# What holds a nanobody on a GntR-family regulator?

## The surface under the binder

What does the binder cover? It sits over one patch of a DNA-binding GntR family transcriptional regulator from Nocardiopsis. The patch combines a loop rich in glycine, proline and charge, the faces of nearby helices, and a pair of strands with exposed greasy side chains. The binder is a nanobody, a single antibody domain that reaches its target mainly through three loops, CDR1, CDR2 and CDR3.

Target sequence, possibly one domain of the full protein: MANTPEQPYLKVLNALRSAVDSGSLSPGDKYPSINELVKEHGVAPTTARRALTKLQEAGIAEPRHGIGWFVTVPPPPQATLEERVASLEVEVRELREQLDSRVS

Starting nanobody sequence: EVQLVESGGGLVQPGGSLRLSCTTSTSLSSFNNNGWYRQAPGKQRELVASINSDGVKYYADSMKGRFTISRDNARNTVFLEMNNLTTEDTAVYYCNARRRSNSYSYEHYWGQGTQVTVSS

The two are predicted to dock like this:
Amino acid sequence: MANTPEQPYLKVLNALRSAVDSGSLSPGDKYPSINELVKEHGVAPTTARRALTKLQEAGIAEPRHGIGWFVTVPPPPQATLEERVASLEVEVRELREQLDSRVS
Amino acid sequence: EVQLVESGGGLVQPGGSLRLSCTTSTSLSSFNNNGWYRQAPGKQRELVASINSDGVKYYADSMKGRFTISRDNARNTVFLEMNNLTTEDTAVYYCNARRRSNSYSYEHYWGQGTQVTVSS
Repeated sequence: MANTPEQPYLKVLNALRSAVDSGSLSPGDKYPSINELVKEHGVAPTTARRALTKLQEAGIAEPRHGIGWFVTVPPPPQATLEERVASLEVEVRELREQLDSRVS
Repeated sequence: EVQLVESGGGLVQPGGSLRLSCTTSTSLSSFNNNGWYRQAPGKQRELVASINSDGVKYYADSMKGRFTISRDNARNTVFLEMNNLTTEDTAVYYCNARRRSNSYSYEHYWGQGTQVTVSS
């Protein structure tokens, strides 16, 4: 934290947050990549990743290794056990499909 | 011109299932995302599910476990399989495609919508 300029970090974070809040980026869309953020904002890669990680902590970003960062919506805070199981079953099924398509 | 045509809507009893189809006039690979939105009377249009060009799928939380999105690139068709439907799922369902316009925004293309009515 002390080694990262706060204004460039906040500028990146606010740009990303504003795009989500305005609907310019929707759930399921990719955020700009680290390289795109570096190029567009003139920031270090660690600064861009810090901004995305902050969004991840808020539940509105998720990294997918080798693919990019995605816009998400946090789950409801009191989701029932049945709802949580159903969501996990979907994610497992989707991950299996992605692994199978990448092998092909 | 990009055209999206939905089919498969209709009337179904609670607990029932429907499969929606959306055929696009251009290759699915020309879009960054394809998906489904819905709009119930008196409510705002909301995302139901999407699938991106890498095959990554997204579902709104209330649809997880009940709805499945898939695509057939050879037929330029996106599907939404809806199971265990309730009256809360009654809405007009819209096919959506998205093409990135810059780092922070996507251009949206919409179908005309297909009515799904869940009623006993």

Both chains are numbered sequentially along the sequences shown. Every structure and every binding outcome here is computed by a model; none has been measured.

How does the starting design hold on in its model? From CDR2, Asp54 forms a salt bridge with target Lys30, while Asn52 and Val56 lie against target Phe70. Tyr58 reaches Pro27, Gly28 and the loop at Thr72 and Val73. From CDR3, Arg98 pairs with target Asp29 and Arg100 with target Glu36. Tyr104 settles among target helix residues, and Tyr106 rests on Leu25 and Asp29. Asn33 in CDR1 and the framework residue Leu47 add contacts to Gly28 and Pro27.

## CDR2 over the basic loop and the strands

Round 1: How does p.Asp54Glu affect binding to the target: increased, decreased or unchanged? Asp54 is in CDR2, where it forms a salt bridge with target Lys30 and packs against Ile67 on a strand. The substitution keeps the negative charge on a longer side chain.

Result: Decreased, by a plain margin in the prediction, so the best design so far is still the starting one. The model finds no reliable placement for Glu54, so its new contacts cannot be read. The extra length may suit this spot poorly, since the charge itself is unchanged.

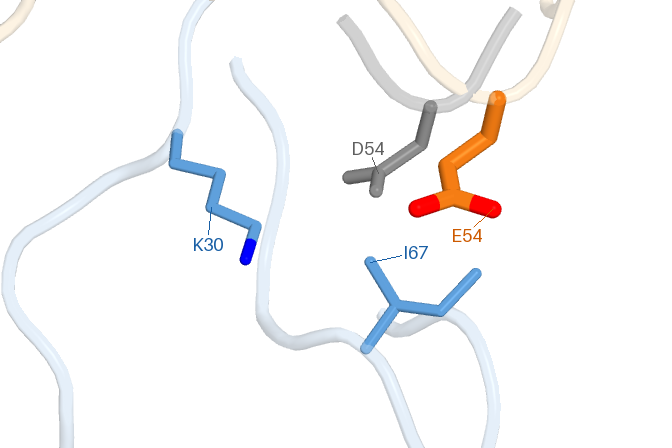
Close-up of p.Asp54Glu with target residues Lys30 and Ile67; the old side chain is gray, the new one orange and the target's residues blue. The close-ups each come from a single predicted structure, whose polar contacts are dashed; the text follows the consensus of the predictions, so the two can differ.

Round 2: True or false: compared with the best design so far, p.Lys57His changes binding very little? Lys57 is also in CDR2, but it has no steady contact with the target. The substitution replaces a flexible, positively charged chain with a smaller aromatic ring.

Result: False; predicted binding improves, and plainly. The design with His57 becomes the best so far. Yet His57 only grazes target Arg64, and so slight a contact does not explain the gain.

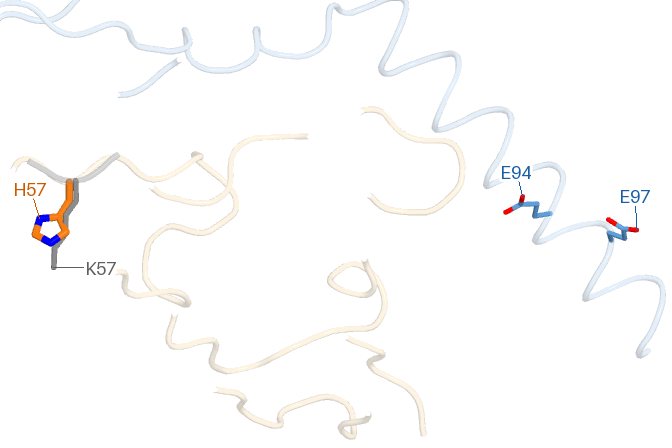
Close-up of p.Lys57His with target residues Glu94 and Glu97 drawn.

Round 3: Would p.Asn52Ala make the binder better? Asn52, in CDR2, lies against the aromatic ring of target Phe70, on a strand. Alanine keeps only a small stub of the side chain and loses its polar amide group.

Result: Probably not; it looks much worse in the prediction, and Asn52 stays. Ala52 has no dependable modelled position. The likely reason is that alanine is too small to replace the surface Asn52 offers to Phe70.

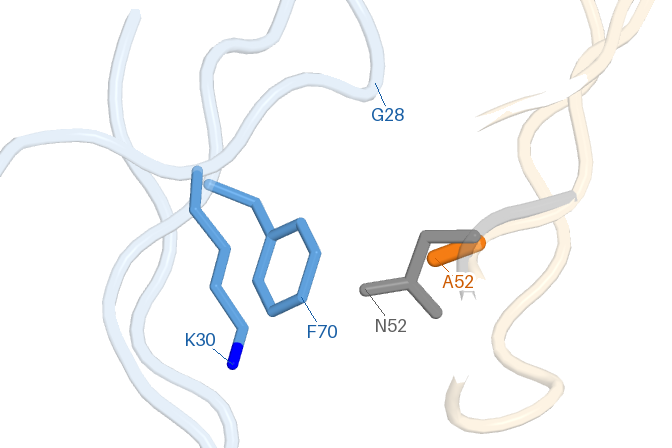
Close-up of p.Asn52Ala, laid onto the earlier design's pose, with target residues Gly28, Lys30 and Phe70.

## CDR3 between the charged loop and the helices

Round 4: Is binding increased, decreased or unchanged by p.Arg98Tyr? Arg98 is in CDR3, above the target's charged loop. In the best design so far its side chain hydrogen-bonds to the backbone of Pro27, and it packs against Asp29 while forming a salt bridge with it. Tyrosine brings an aromatic ring but no positive charge.

Result: Decreased, with a large predicted loss, and Arg98 is kept. The model cannot settle on a pose for Tyr98. Tyrosine cannot form the salt bridge with Asp29, which probably accounts for at least part of the loss.

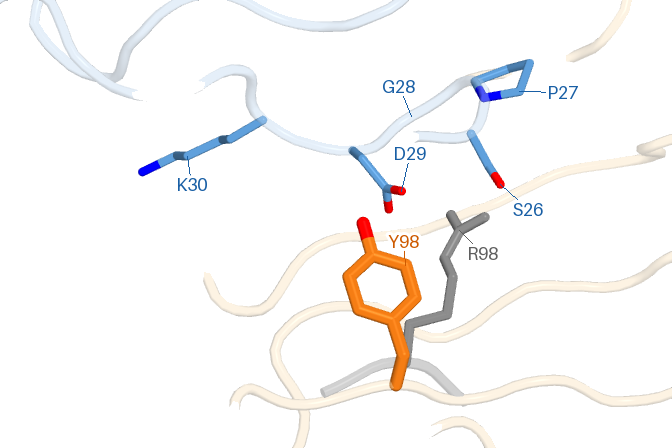
Close-up of p.Arg98Tyr, laid onto the earlier design's pose, with target residues Ser26, Pro27, Gly28, Asp29 and Lys30.

Round 5: True or false: p.Tyr106Leu leaves binding nearly as it is in the best design so far? Tyr106 sits near the end of CDR3. Its backbone hydrogen-bonds with the backbone of target Ser24, its side chain hydrogen-bonds to the backbone of Lys30, and it packs on Leu25 and Asp29. Leucine is greasy too, but has neither ring nor hydroxyl.

Result: False; predicted binding deteriorates sharply, and Tyr106 remains. No trustworthy contacts can be given for Leu106. Leucine's side chain cannot make the hydrogen bond to Lys30, a plausible part of the cost.

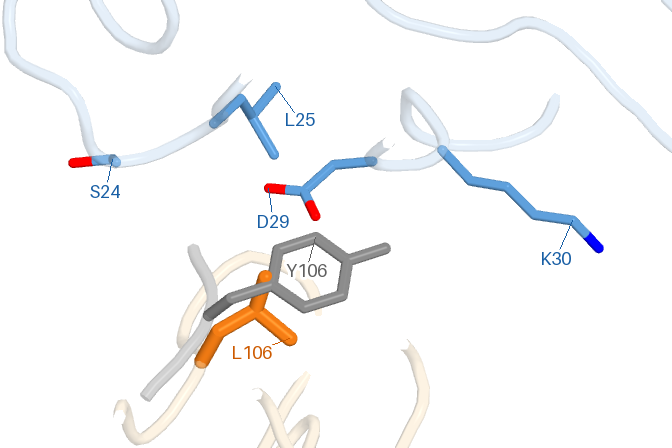
Close-up of p.Tyr106Leu, laid onto the earlier design's pose, with target residues Ser24, Leu25, Asp29 and Lys30.

Round 6: Would p.Tyr104Leu make the binder better? Tyr104, in CDR3, nestles against helix residues Ala15, Leu16 and Ala19 of the target and against Pro32 in a loop. It also hydrogen-bonds to His41 on another helix. Leucine keeps the greasy character in a shorter, non-aromatic form.

Result: Probably not; the prediction is far worse, and the design is not carried forward. Leu104 still packs on Ala19 and Pro32 but gives up Ala15, Leu16 and the bond to His41. Elsewhere, Tyr58 loses its contacts with Thr72 and Val73, and Arg98 its bond to Pro27. Leucine probably falls short because it lacks tyrosine's reach and its polar hydroxyl.

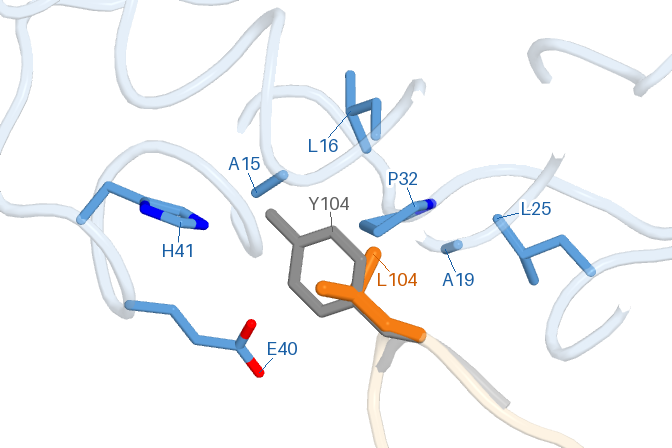
Close-up of p.Tyr104Leu with target residues Ala15, Leu16, Ala19, Leu25, Pro32, Glu40 and His41.

## The two loops in turn

Round 7: What does p.Tyr58Asn do to binding: increase it, decrease it or leave it unchanged? Tyr58 is at the far end of CDR2. It packs on target Pro27, Gly28 and Thr72, and its side chain hydrogen-bonds to the backbone of Val73. Asparagine is polar but much smaller, with no ring.

Result: Decreased, and by a large predicted margin; Tyr58 stays in the best design so far. Where Asn58 would sit is uncertain in the model. Asparagine probably cannot cover the surface that the tyrosine ring does.

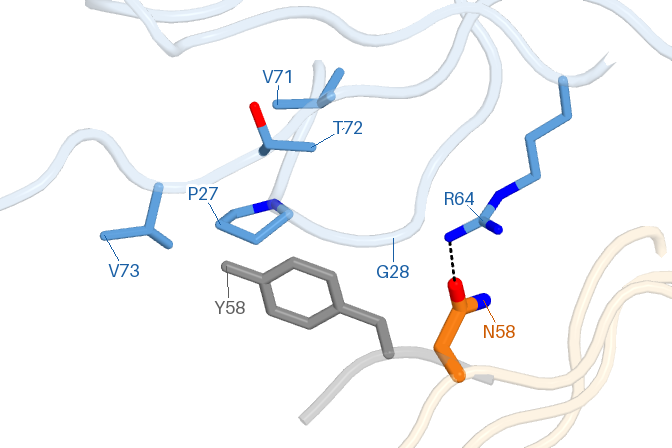
Close-up of p.Tyr58Asn with target residues Pro27, Gly28, Arg64, Val71, Thr72 and Val73.

Round 8: True or false: p.Asp54Gln makes very little difference to binding? The question returns to the CDR2 residue that pairs with target Lys30 and packs on Ile67. Glutamine is longer than aspartate and carries no charge.

Result: False; binding is predicted to deteriorate greatly, so Asp54 is retained. The model offers no firm position for Gln54. A neutral side chain cannot form a salt bridge with Lys30, and the added length may hurt as well.

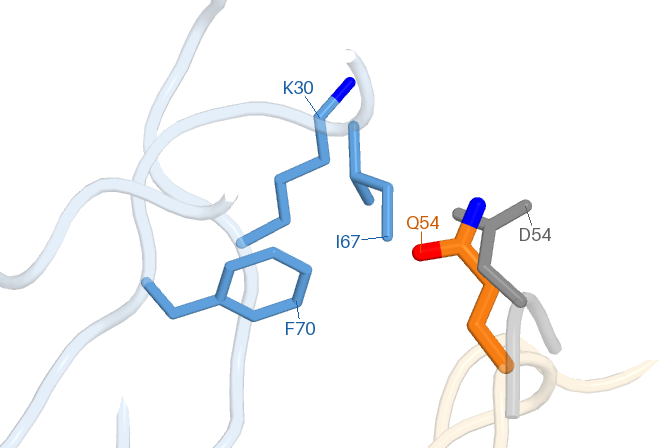
Close-up of p.Asp54Gln with target residues Lys30, Ile67 and Phe70.

Round 9: Would p.Ser105Tyr make the binder better? Ser105 lies in CDR3 between two tyrosines and makes only light contact with target Ser24 and Leu25. Tyrosine adds a large aromatic ring where there was a very small side chain.

Result: Probably not; it looks far worse in the prediction, and Ser105 is kept. The bigger residue gains nothing: Tyr105 makes only a light contact with Ser24. Across the interface, Val56 loses its packing on Ile67. The added bulk may disturb the fit, though the few altered contacts do not fully explain so large a loss.

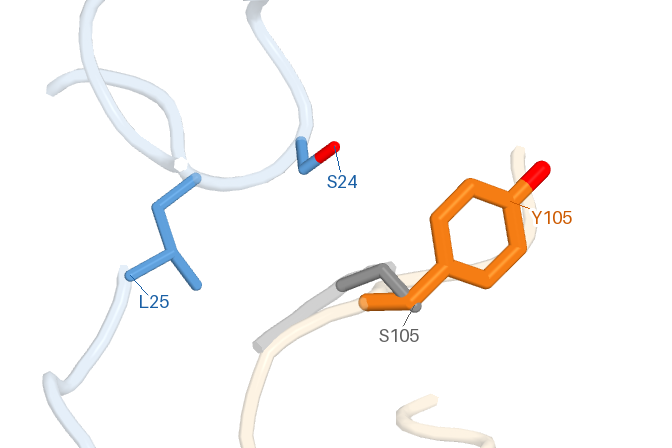
Close-up of p.Ser105Tyr with target residues Ser24 and Leu25.

Round 10: Does p.Arg98Ser leave binding increased, decreased or unchanged? Arg98 still holds the target's charged loop through Asp29 and the backbone of Pro27. Serine is small and neutral.

Result: Decreased, again with a large predicted loss; the best design so far keeps its arginine. Ser98 has no well-defined place in the model. Serine has neither the charge to pair with Asp29 nor arginine's length, which likely explains much of the drop.

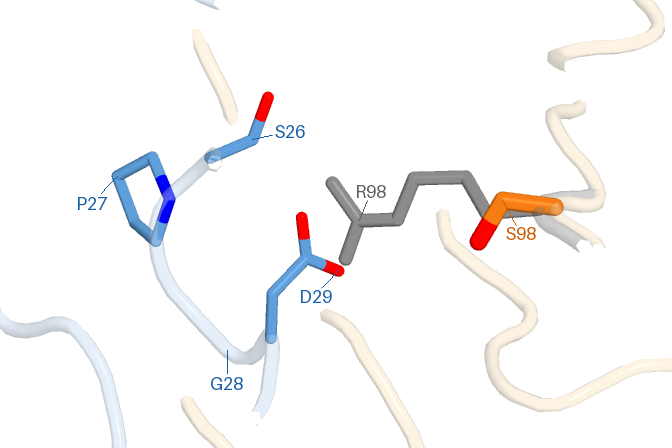
Close-up of p.Arg98Ser, laid onto the earlier design's pose, with target residues Ser26, Pro27, Gly28 and Asp29.

Round 11: True or false: p.His57Glu has very little effect on binding? His57, in CDR2, makes only a faint contact with target Arg64. Glutamate brings a negative charge near that positive residue.

Result: False; predicted binding deteriorates plainly, and His57 stays. Glu57 touches Arg64 as faintly as histidine did, with no salt bridge formed. The contacts give no clear reason for the loss.

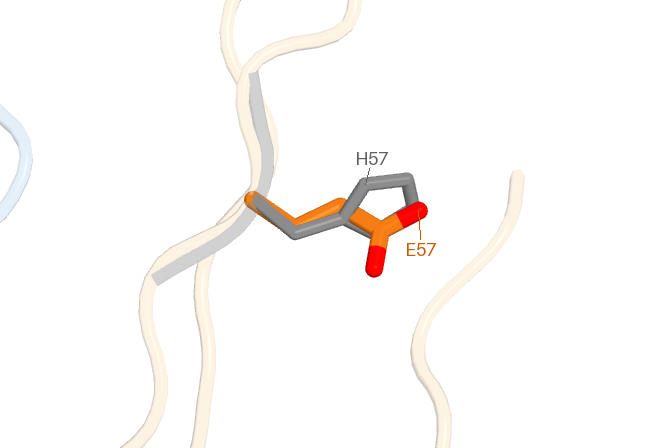
Close-up of p.His57Glu, with no target residue close enough to be drawn.

Round 12: Would p.Asp54Phe make the binder better? Asp54 has its salt bridge with target Lys30 and its packing on Ile67. Phenylalanine gives up the charge for a large greasy ring, close to a greasy part of the strands.

Result: Probably not; the model predicts a much weaker binder, and Asp54 remains. Phe54 does pack on both Ile67 and Phe70, but Val56 loses its contacts with those same two residues, and Tyr58 loses its bond to the backbone of Val73. The ring seems to take over greasy surface already in use while the charge pair disappears.

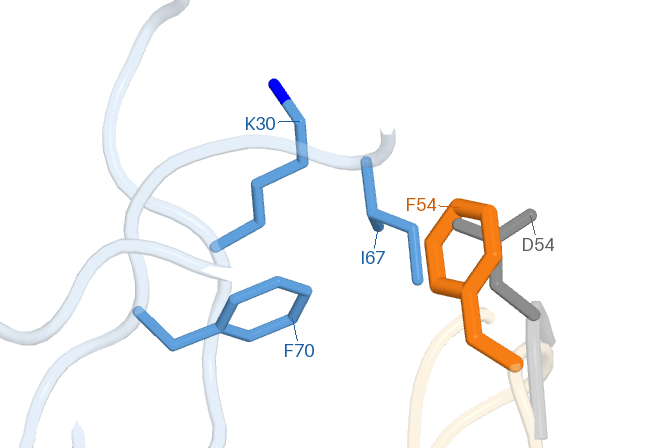
Close-up of p.Asp54Phe with target residues Lys30, Ile67 and Phe70.

Round 13: With p.Arg98Asn, is binding increased, decreased or unchanged? Arg98 is the CDR3 residue that pairs with target Asp29 and bonds to the backbone of Pro27. Asparagine can still form hydrogen bonds, but it is shorter and neutral.

Result: Decreased, and the predicted drop is large, so Arg98 is kept. Asn98 cannot be placed with confidence. Polarity without a positive charge is probably not enough opposite Asp29.

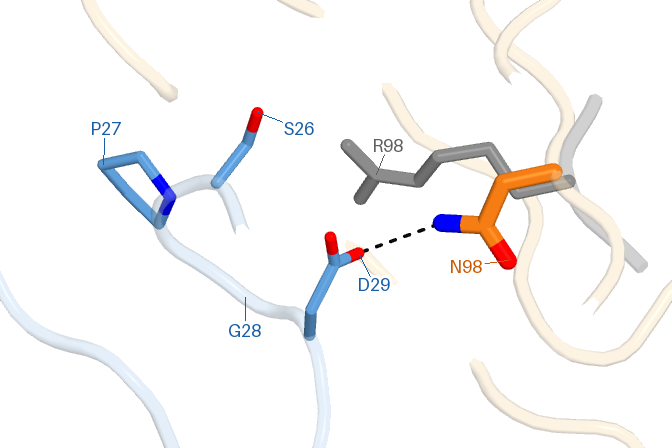
Close-up of p.Arg98Asn with target residues Ser26, Pro27, Gly28 and Asp29.

Round 14: True or false: p.Ser103Leu changes binding very little? Ser103, in CDR3, packs on target Pro32 and hydrogen-bonds to Glu40 on a helix. Leucine cannot make that hydrogen bond from its side chain, but has a much larger greasy surface.

Result: False; predicted binding improves plainly, and the design with both His57 and Leu103 becomes the best so far. Leu103 packs on Pro32, Glu36 and Glu40. The wider nonpolar contact probably outweighs the lost hydrogen bond.

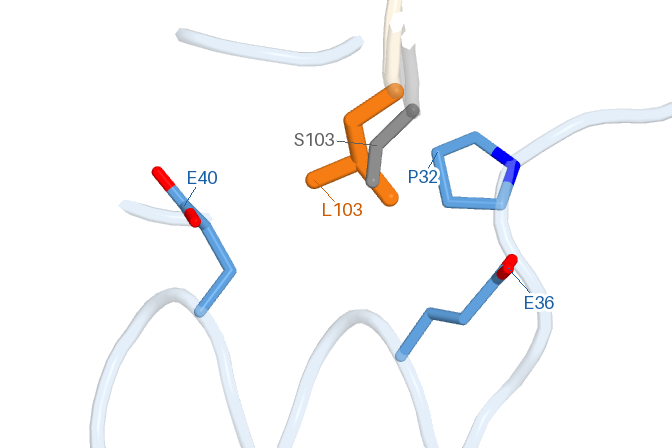
Close-up of p.Ser103Leu with target residues Pro32, Glu36 and Glu40.

Round 15: Would p.Asp54Ser make the binder better, now that Leu103 is in place? Asp54 still pairs with target Lys30 and packs on Ile67. Serine is slightly smaller, polar and neutral.

Result: Probably not; it looks plainly worse in the prediction, and Asp54 holds its place. Ser54 keeps the packing on Ile67 but loses the salt bridge with Lys30, and that missing charge pair is the likely reason.

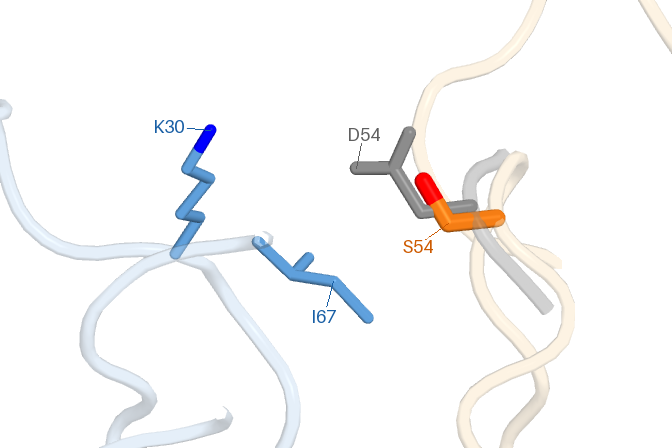
Close-up of p.Asp54Ser with target residues Lys30 and Ile67.

Round 16: Is the effect of p.Tyr58Glu on binding an increase, a decrease or no change? In the best design so far, Tyr58 packs on target Pro27 and Gly28. Glutamate replaces the ring with a negative charge, not far from target Arg64.

Result: Decreased, with a large predicted loss; Tyr58 is retained. Glu58 does form a salt bridge with Arg64, but its packing on Pro27 and Gly28 is gone. Asn33 also loses its bond to Gly28, and Leu47 its contact with Pro27. One new charge pair apparently does not repay the lost aromatic packing.

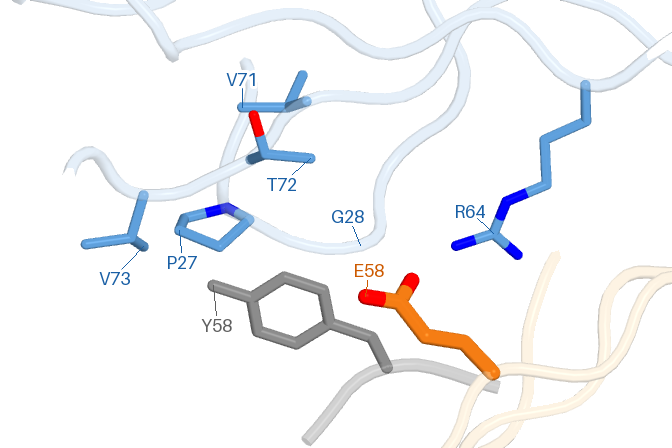
Close-up of p.Tyr58Glu with target residues Pro27, Gly28, Arg64, Val71, Thr72 and Val73.

Round 17: True or false: with Leu103 present, p.Arg98Asn now changes binding very little? This substitution has been seen before, on the design without Leu103. Arg98 again forms its salt bridge with target Asp29 and its bond to the backbone of Pro27.

Result: False; predicted binding deteriorates badly here too, and Arg98 stays. This time Asn98 can be placed, but it only brushes Asp29. Tyr58 gains packing on Arg64, while Asn33 loses its bond to Gly28, Asn52 its contact with Phe70 and Asp54 its contact with Ile67. Losing the positive charge again looks like the likeliest cause.

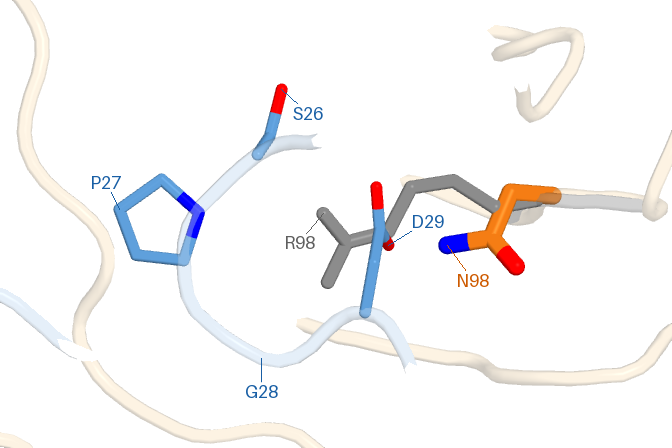
Close-up of p.Arg98Asn in the Leu103 design, with target residues Ser26, Pro27, Gly28 and Asp29.

Round 18: Would p.Asn52Asp make the binder better? Asn52 rests against target Phe70 from CDR2. Aspartate is almost the same size but carries a negative charge in place of the neutral amide.

Result: Probably not; the predicted loss is large, and the best design so far is unchanged. Asp52 has no clear modelled pose. Because the size barely differs, the added charge beside an aromatic residue is the likelier problem.

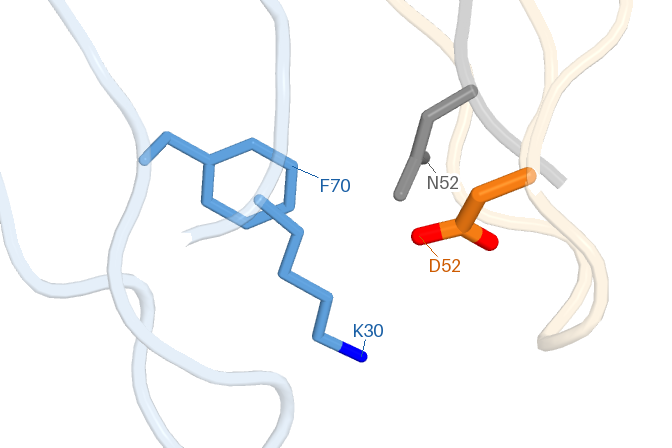
Close-up of p.Asn52Asp with target residues Lys30 and Phe70.

## The resulting interface

Which design comes out on top? It is the starting nanobody with p.Lys57His + p.Ser103Leu, predicted to bind far better than the start. Its modelled interface deserves moderate confidence.

Final nanobody sequence: EVQLVESGGGLVQPGGSLRLSCTTSTSLSSFNNNGWYRQAPGKQRELVASINSDGVHYYADSMKGRFTISRDNARNTVFLEMNNLTTEDTAVYYCNARRRSNLYSYEHYWGQGTQVTVSS

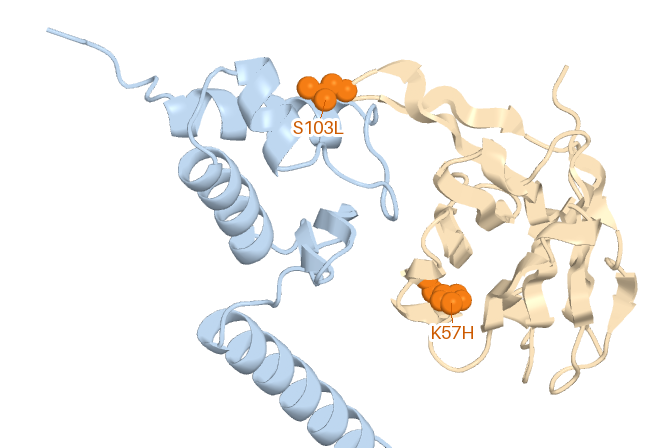
The whole final complex, with the target in pale blue, the binder in pale orange and the side chains that differ from the start as orange spheres.

## What does this target want from a binder?

Opposite the charged loop, the predictions favor a long, positively charged side chain at position 98 to pair with target Asp29; tyrosine, serine and asparagine all fall far short. At position 54 they favor a short, negatively charged one facing Lys30. Glutamate, glutamine, phenylalanine and serine each look worse, so neither charge alone nor greasy packing alone is enough.

What suits the greasier parts? Tyrosine is favored at 58, 104 and 106, where ring packing comes with hydrogen bonding in at least some of the models. The smaller or non-aromatic replacements tried there all lose heavily. Asparagine is favored at 52, beside Phe70, over both a smaller residue and a charged one. At 103, a greasy leucine over Pro32, Glu36 and Glu40 is predicted to beat serine.

What remains doubtful? Histidine at 57 is predicted to beat both lysine and glutamate, but its contacts do not say why. At 105, the one large residue tried is strongly disfavored, so a small side chain seems the safer choice.